The target is DprA-like DNA processing chain A, from unclassified Caudoviricetes (the sequence may be one domain of it).

Target sequence: MTAQLAETPVGFDLNQPFYRVIVTGSRDWLEAPSVWRPLDALLQHYGRIAVVHGLCPDGADAHAETWLQRNAGPRVRPGRFPADWPRYKGRAGFIRNGVMVRSGADLVLAFANPCSRRRPWCPPGKHPSHGTADCVAQAREAGIPIKFSPEGMSW

Starting nanobody, numbered sequentially along the chain: QVQLVESGGGSVQAGGSLRLSCAASGSTSRIYVMGWFRQAPGKEREGVAALRTGDRITYYANSVKGRFTVSLDNAKNTVYLQMNSLKPEDTALYYCAAKTTGGTRVSEERYYSYWGQGTQVTVSA

Computed backbone of the complex, before any changes:
Amino acid sequence: MTAQLAETPVGFDLNQPFYRVIVTGSRDWLEAPSVWRPLDALLQHYGRIAVVHGLCPDGADAHAETWLQRNAGPRVRPGRFPADWPRYKGRAGFIRNGVMVRSGADLVLAFANPCSRRRPWCPPGKHPSHGTADCVAQAREAGIPIKFSPEGMSW
Amino acid sequence: QVQLVESGGGSVQAGGSLRLSCAASGSTSRIYVMGWFRQAPGKEREGVAALRTGDRITYYANSVKGRFTVSLDNAKNTVYLQMNSLKPEDTALYYCAAKTTGGTRVSEERYYSYWGQGTQVTVSA
């Protein structure tokens, strides 16, 4: 209780919110410019964006984080939602995706399996494409638009 | 379905305070945003404040920022609008609304699926 009072943020402008985008994708997504180009376009178009991701150390999340660090400033806000693997074990990814989606977004950018087409023998990572599929499924239930990359793939 | 019931409206002199309540019932687990709107005579309905239920982030119109505070009591499924330093310009019918989609356009009434019937706030000079 007391910690929340000390950290309560000042409210945002109701009519000028940051455009909020969730980046989700395979841990083996290697093509960083494919993540960066749409984020650049959103920033240019909306002027102020929030980029939300699951803070995975590899793949689309890592590329979004690099973009955030390179574009740090008052027009860009990070939303970092790491999974609590020690606490929730195998459910940690599901729980994190739920928290992330319920924080709200105007768009999900999903980077799934097109990286596999470019490197068919890439080893699977710690967080396979099941995490991306789960995030997409929860975003659909919440009515959030989804764009698949790189070529507008859809599921 | 979701039902919303506002209460707490009334008359107050300029500089006074009121607290509005919005009790939600029904399928409340699907609510992503609780919004407050108001409509003054002869004007279009406008967004006043909103609260995102998943992380308690709040939004305010510039005209009320610093004077109004929105908060949520999960145990009672009730959202409050604390209105301080009231001005005659705040006179309006105040509505509570619920948004069941996860987008962040919280000021646009077309994205809110459920609405209360409104509670009148009158601020005299």
């Amino acid at each position: 209780m007391t910690a929340q009072l000390a950290e309560t943020p000042v409210g945002f402008d109701l009519n000028q919110p940051f455009y909020r985008v969730i980046v989700t994708g395979s841990r083996d997504w290697l093509e960083a410019p494919s993540v960066w180009r749409p984020l650049d376009a959103l920033l240019q178009h909306y002027g102020r964006i929030a980029v939300v991701h699951g803070l995975c150390p590899d793949g689309a999340d890592a590329h979004a984080e690099t973009w955030l660090q390179r574009n740090a400033g008052p027009r860009v806000r990070p939303g970092r939602f790491p999974a609590d693997w020690p606490r929730y074990k195998g459910r940690a990814g599901f729980i994190r995706n739920g928290v992330m989606v319920r924080s709200g977004a105007d768009l999900v950018l999903a980077f799934a399996n097109p990286c596999s087409r470019r490197r068919p023998w890439c080893p699977p990572g710690k967080h396979p494409s099941h995490g991306t599929a789960d995030c997409v499924a929860q975003a659909r239930e919440a009515g959030i638009p989804i764009k698949f990359s790189p070529e507008g793939m859809s599921w | 379905q979701v039902q919303l019931v506002e209460s707490g409206g009334g008359s107050v002199q300029a500089g006074g305070s009121l607290r509005l309540s919005c009790a939600a019932s029904g399928s409340t687990s699907r609510i992503y945003v609780m919004g407050w709107f108001r409509q003054a005579p002869g004007k279009e309905r406008e967004g006043v404040a909103a609260l995102r239920t998943g992380d308690r982030i709040t939004y305010y119109a510039n005209s009320v920022k610093g004077r109004f505070t929105v908060s949520l009591d999960n145990a009672k499924n009730t959202v409050y609008l604390q209105m301080n330093s009231l001005k005659p310009e705040d006179t309006a019918l105040y509505y509570c609304a619920a948004k069941t989609t996860g987008g962040t356009r919280v000021s646009e009434e077309r994205y809110y699926s459920y609405w209360g019937q409104g509670t009148q706030v009158t601020v005299s000079a």

All structures and binding outcomes on this page were computed; none was measured.

The first variant was Y32→E/Y59→I. Binder Y32, in CDR1, lay against target R102 and A142, while Y59, in CDR2, covered target F12 and L14. If Y32→E/Y59→I is applied to the binder, binding is predicted to go down, so the starting design stayed the incumbent. The variant had no pose clear enough to read contacts from. Both swaps removed an aromatic ring from the interface, which may be the reason, but the pair can't be separated.

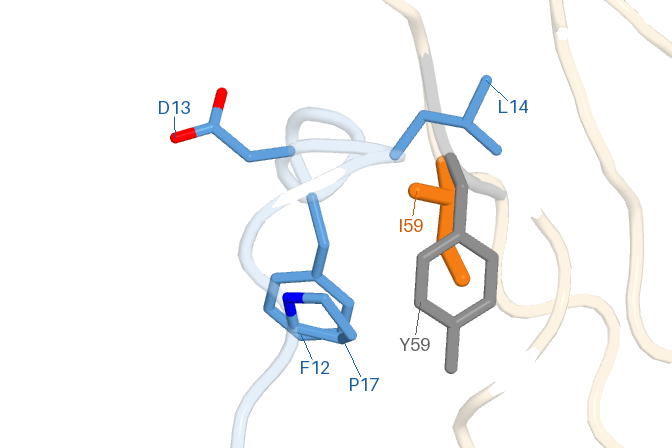
Close-up of Y59→I, laid onto the earlier design's pose, with the old side chain gray, the new one orange and target residues F12, D13, L14 and P17 blue. Throughout, dashed lines are the polar contacts of just the one model drawn; the discussion ignores those that don't recur across predictions.

Next came G103→Y/S107→R, both in CDR3. Binder G103 only grazed target A105, D106 and I144. S107 sat on target L14 and made an H-bond to N15. Where G103→Y/S107→R is made, this binder's affinity is predicted to slip, and the incumbent was kept. No reliable placement came out for either new side chain. Both are much bulkier than what they replaced, so crowding is a plausible inference, with no way to say which swap mattered more.

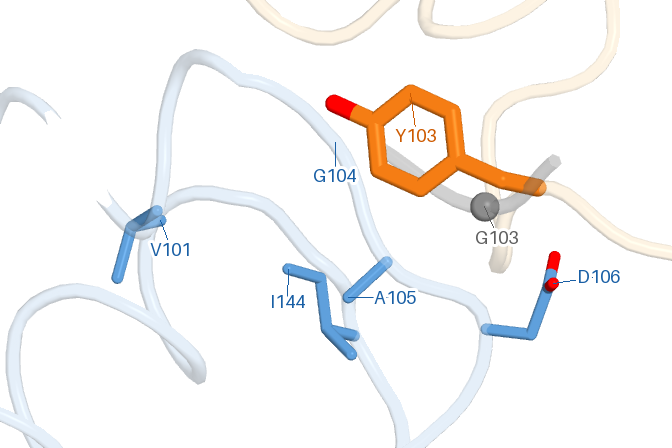
Close-up of G103→Y, with target residues V101, G104, A105, D106 and I144.

The third variant was T53→A/T104→N. Binder T53, in CDR2, made an H-bond to target R102. T104, in CDR3, touched target R20, G104, A105 and D106, and H-bonded to D106 through both its backbone and its side chain. Think of T53→A/T104→N as a predicted downgrade to binding; the incumbent didn't change. The new contacts couldn't be read with confidence. Alanine has no hydroxyl, so the T53 side chain's H-bond to R102 could not be kept, which may explain part of the drop. The share due to T104→N is unknown.

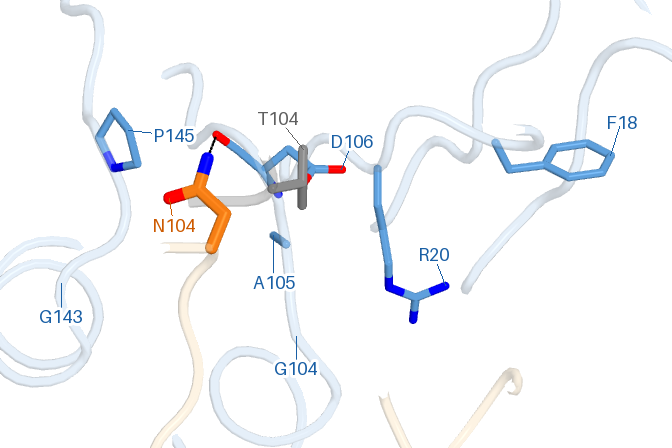
Close-up of T104→N, with target residues F18, R20, G104, A105, D106, G143 and P145.

Then Y59→F/G102→P was tried. Binder Y59 still covered target F12 and L14, and G102, in CDR3, paired backbone to backbone with target A105 and A142. If Y59→F/G102→P is applied, binding is expected to go down, and neither swap was carried forward. The variant's pose was too uncertain to interpret. Proline lacks the backbone N–H that other residues have, so it is a likely misfit where the backbone does the pairing. Y59→F was not tested apart from it.

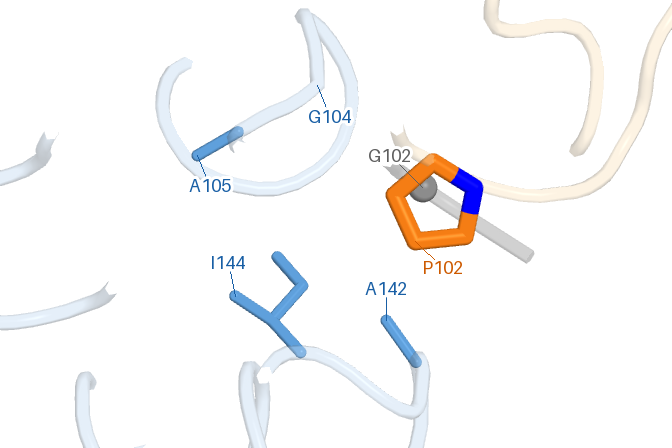
Close-up of G102→P, with target residues G104, A105, A142 and I144.

The next variant was R52→F/G102→A. Binder R52, in CDR2, lay on target S103, H-bonded to its backbone, and sat near target R20, which carries the same charge. G102 held its backbone pairing with A105 and A142. Where R52→F/G102→A is made, this binder's affinity is predicted to climb by a large margin, and the variant became the incumbent. F52 rested on target S103 and G104. A102 kept the backbone pairing and added contact with I144, while T104 lost its contact with G104. Removing a positive charge from beside R20 probably helped, but the two swaps' shares are unresolved.

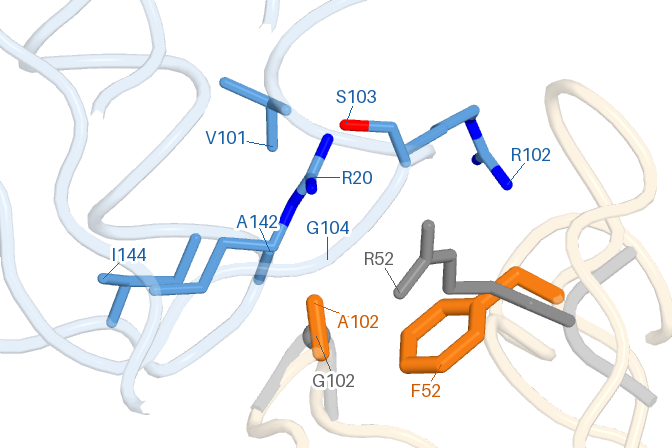
Close-up of G102→A and R52→F, with target residues R20, V101, R102, S103, G104, A142 and I144.

G54→N/T58→S followed, both in CDR2. Binder G54 made only marginal contact with target R102, and T58 paired backbone to backbone with target F12. Think of G54→N/T58→S as a downgrade to binding, by prediction; the incumbent stayed. N54 actually gained contact with R102, and S58 kept the pairing with F12. The contacts therefore don't explain the result, and the swaps were not separated.

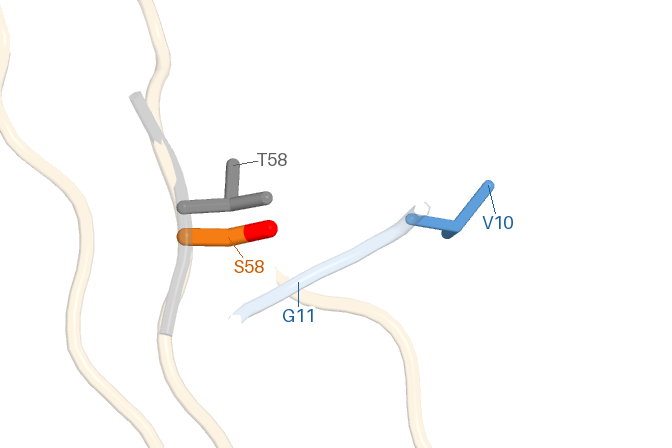
Close-up of T58→S, with target residues V10 and G11.

A50→V/F52→I was next. Binder A50, in CDR2, only skimmed target L14, while F52 lay on target S103 and G104. If A50→V/F52→I is applied to the binder, binding is predicted to go down sharply, so both swaps were dropped. V50 settled onto L14, but I52 kept S103 and lost G104, and the backbone H-bonds from binder S29 and I31 to target R102 disappeared. Isoleucine lacks phenylalanine's flat aromatic face, a possible reason, though A50→V may have contributed.

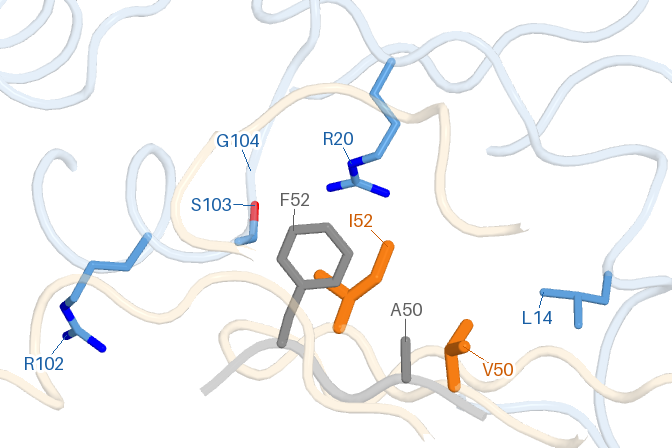
Close-up of F52→I and A50→V, with target residues L14, R20, R102, S103 and G104.

The eighth variant was F52→P/T100→V. Binder F52 held the same contacts with target S103 and G104, and T100, in CDR3, had no steady contact with the target. Where F52→P/T100→V is made, this binder's affinity is predicted to slip badly; the incumbent stayed in place. P52 was left with a faint touch on S103, and V100 still had no steady contact. The loss of aromatic surface at 52 is the likelier cause, since 100 sits off the interface, but that is an inference from a pair.

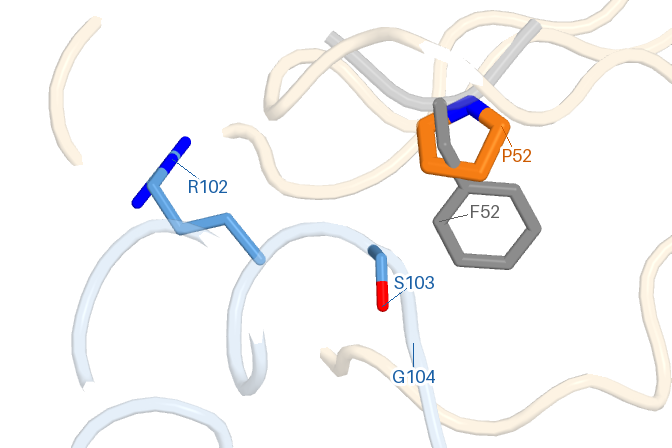
Close-up of F52→P, with target residues R102, S103 and G104.

V106→I/S107→A changed two neighbors in CDR3. In the incumbent's pose, binder V106 just reached target L14, and S107 lay against the same leucine. Think of V106→I/S107→A as a predicted upgrade to binding, and a plain one; it became the incumbent. I106 made fuller contact with L14, and A107 touched both L14 and N15. More greasy surface next to a leucine is a reasonable explanation, though the credit can't be divided.

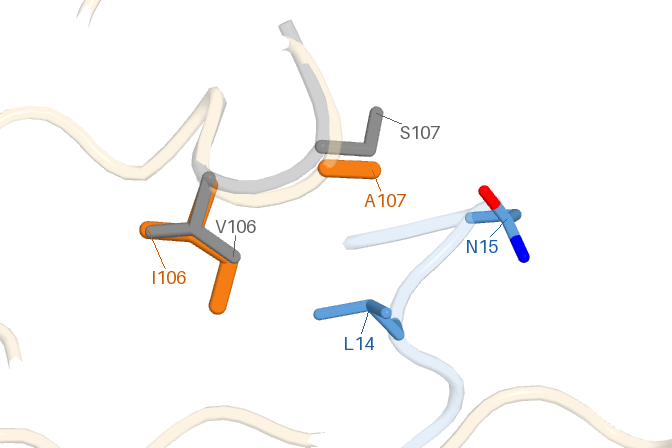
Close-up of S107→A and V106→I, with target residues L14 and N15.

F52→I was then made alone on the new incumbent, where binder F52 still covered target S103 and G104. If F52→I is applied to this binder, binding is predicted to go down by a large margin, and F52 was retained. I52 kept its contact with S103 but not with G104. With no other swap involved, the drop belongs to this position. Isoleucine is smaller and not aromatic, which probably leaves this patch less well covered.

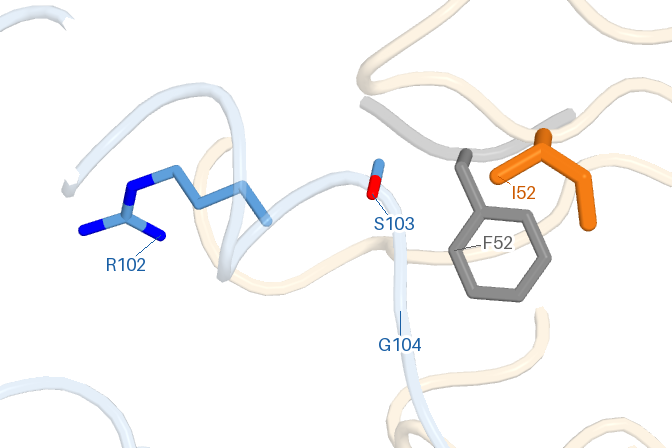
Close-up of F52→I, with target residues R102, S103 and G104.

F52→D/A107→L came next. Binder F52 had its usual contacts with target S103 and G104, and A107 lay on target L14 and N15. Where F52→D/A107→L is made, this binder's affinity is predicted to slip steeply, so the incumbent was unchanged. The model offered no dependable pose. Aspartate is small and charged and can't replace an aromatic surface, which may account for much of the fall. The effect of A107→L remains unknown.

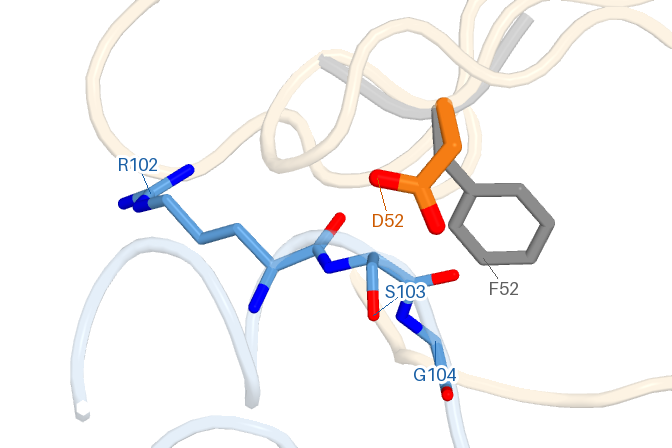
Close-up of F52→D, laid onto the earlier design's pose, with target residues R102, S103 and G104.

G103→N was a single swap in CDR3, at a residue that lightly brushed target A105 and D106. Think of G103→N as an upgrade to binding, again by prediction and plain in size; the variant became the incumbent. N103 itself touched A105 and D106 no more firmly than glycine had. The gains were elsewhere, with binder Y59 and T104 both reaching target P17. The direct contacts don't explain the benefit, so a small shift in how the binder sits is only a guess.

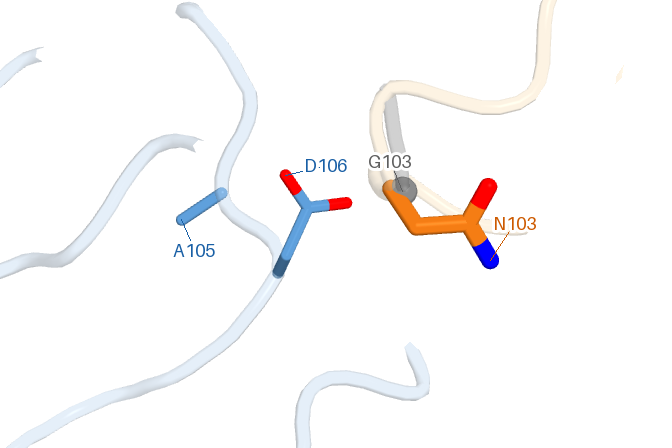
Close-up of G103→N, with target residues A105 and D106.

Y32→K returned to CDR1, where binder Y32 lay against target R102 and A142. If Y32→K is applied to the binder, binding is predicted to go down heavily, and Y32 was kept. K32 had only a slight contact with target E141, despite the opposite charge. The backbone H-bonds from S29 and I31 to R102 were lost, as was F52's contact with S103. Losing the aromatic ring is the likely reason.

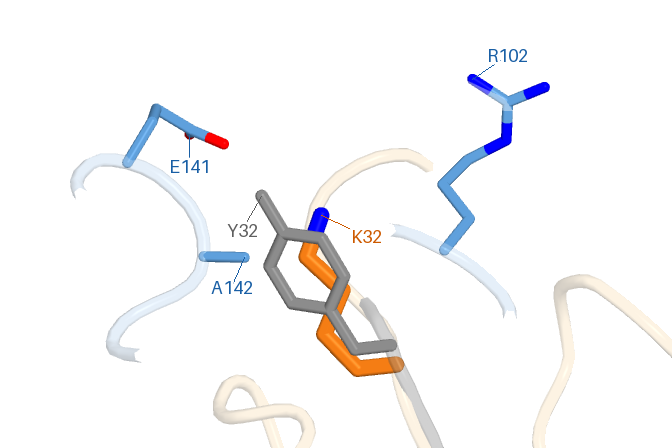
Close-up of Y32→K, with target residues R102, E141 and A142.

I31→P was next, also in CDR1. Binder I31 met target R102 through a backbone H-bond. Where I31→P is made, this binder's affinity is predicted to slip, and the incumbent stayed. P31 hardly touched R102 and the H-bond was gone. So were S29's backbone H-bond to R102, D55's contact with target F81 and Y59's contact with P17. Proline's missing backbone N–H and stiffness probably suit this stretch poorly.

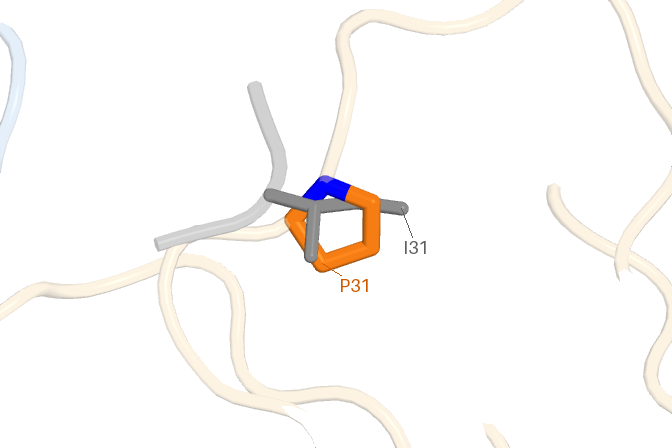
Close-up of I31→P, with no target residue near enough to be drawn.

T101→G followed in CDR3, where binder T101 made slight contact with target A142. Think of T101→G as a downgrade to binding, as modelled; T101 was retained. G101 touched A142 just as lightly, but G54's backbone pairing with R102, D55's contact with F81 and Y59's contact with P17 were lost. Glycine is more flexible than threonine, so a looser loop is possible, though the direct contacts don't show it.

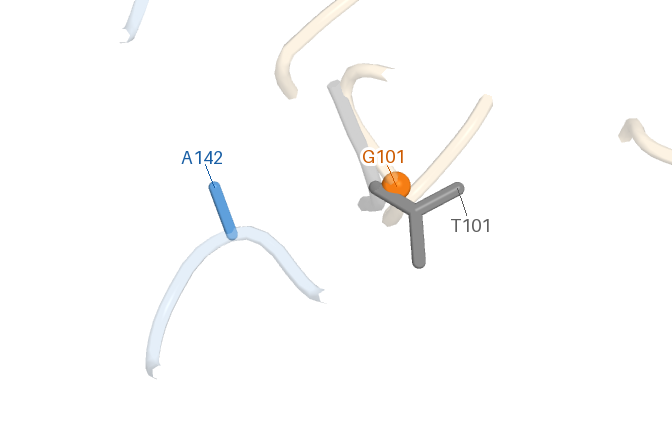
Close-up of T101→G, with target residue A142.

The last variant was F52→L/D55→P, both in CDR2. Binder F52 lay on target S103 and G104, and D55 touched target F81 and S103. If F52→L/D55→P is applied to the binder, binding is predicted to go down by a large margin, so neither was adopted. L52 kept S103 but lost G104, while P55 exchanged F81 for R102. Backbone H-bonds to R102 from S29 and G54 were also lost, along with Y59's contact with P17. Leucine, too, lacks an aromatic face, which may matter here, but D55→P could share the blame.

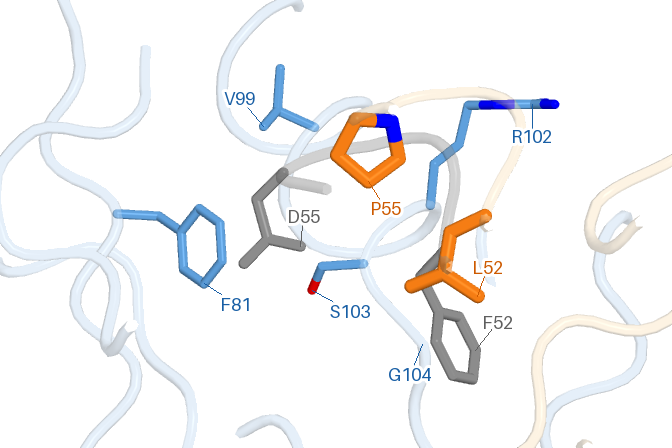
Close-up of D55→P and F52→L, with target residues F81, V99, R102, S103 and G104.

The overall best was the incumbent from G103→N, which also carried R52→F, G102→A, V106→I and S107→A. It was predicted to bind far better than the starting design.

Final sequence: QVQLVESGGGSVQAGGSLRLSCAASGSTSRIYVMGWFRQAPGKEREGVAALFTGDRITYYANSVKGRFTVSLDNAKNTVYLQMNSLKPEDTALYYCAAKTTANTRIAEERYYSYWGQGTQVTVSA

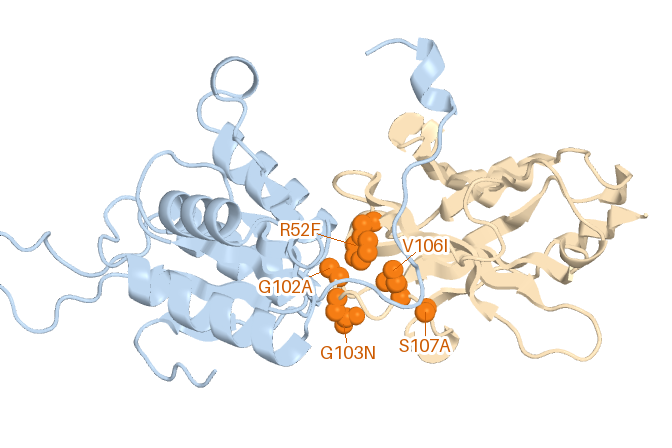
The whole final complex, with the target pale blue, the binder pale orange and the side chains that differ from the start shown as orange spheres.

For this target, the predictions favor an aromatic residue at binder position 52, over target S103 and G104. Phenylalanine was the best residue tried there. Isoleucine alone was much worse, and proline, aspartate and leucine fared badly in pairs. Position 32 also favors its tyrosine, beside target R102 and A142: lysine alone was much worse, and glutamate failed as part of a pair.

Around target R102, the binder relies largely on backbone H-bonds from CDR1, so proline at 31 is best avoided. At 102, a small residue that keeps the backbone pairing with target A105 and A142 is favored. Alanine was in a much better pair, and proline in a worse one. Near target L14, isoleucine at 106 with alanine at 107 looks favorable as a pair, while arginine or leucine at 107 appeared only in losing pairs.

Asparagine at 103 was favored on its own, for reasons the contacts don't show, and threonine at 101 was preferred to glycine. T53, T104 and Y59 make substantial contacts in the final model and are sensible to keep, but their swaps were only tested alongside others, so their individual importance is still open.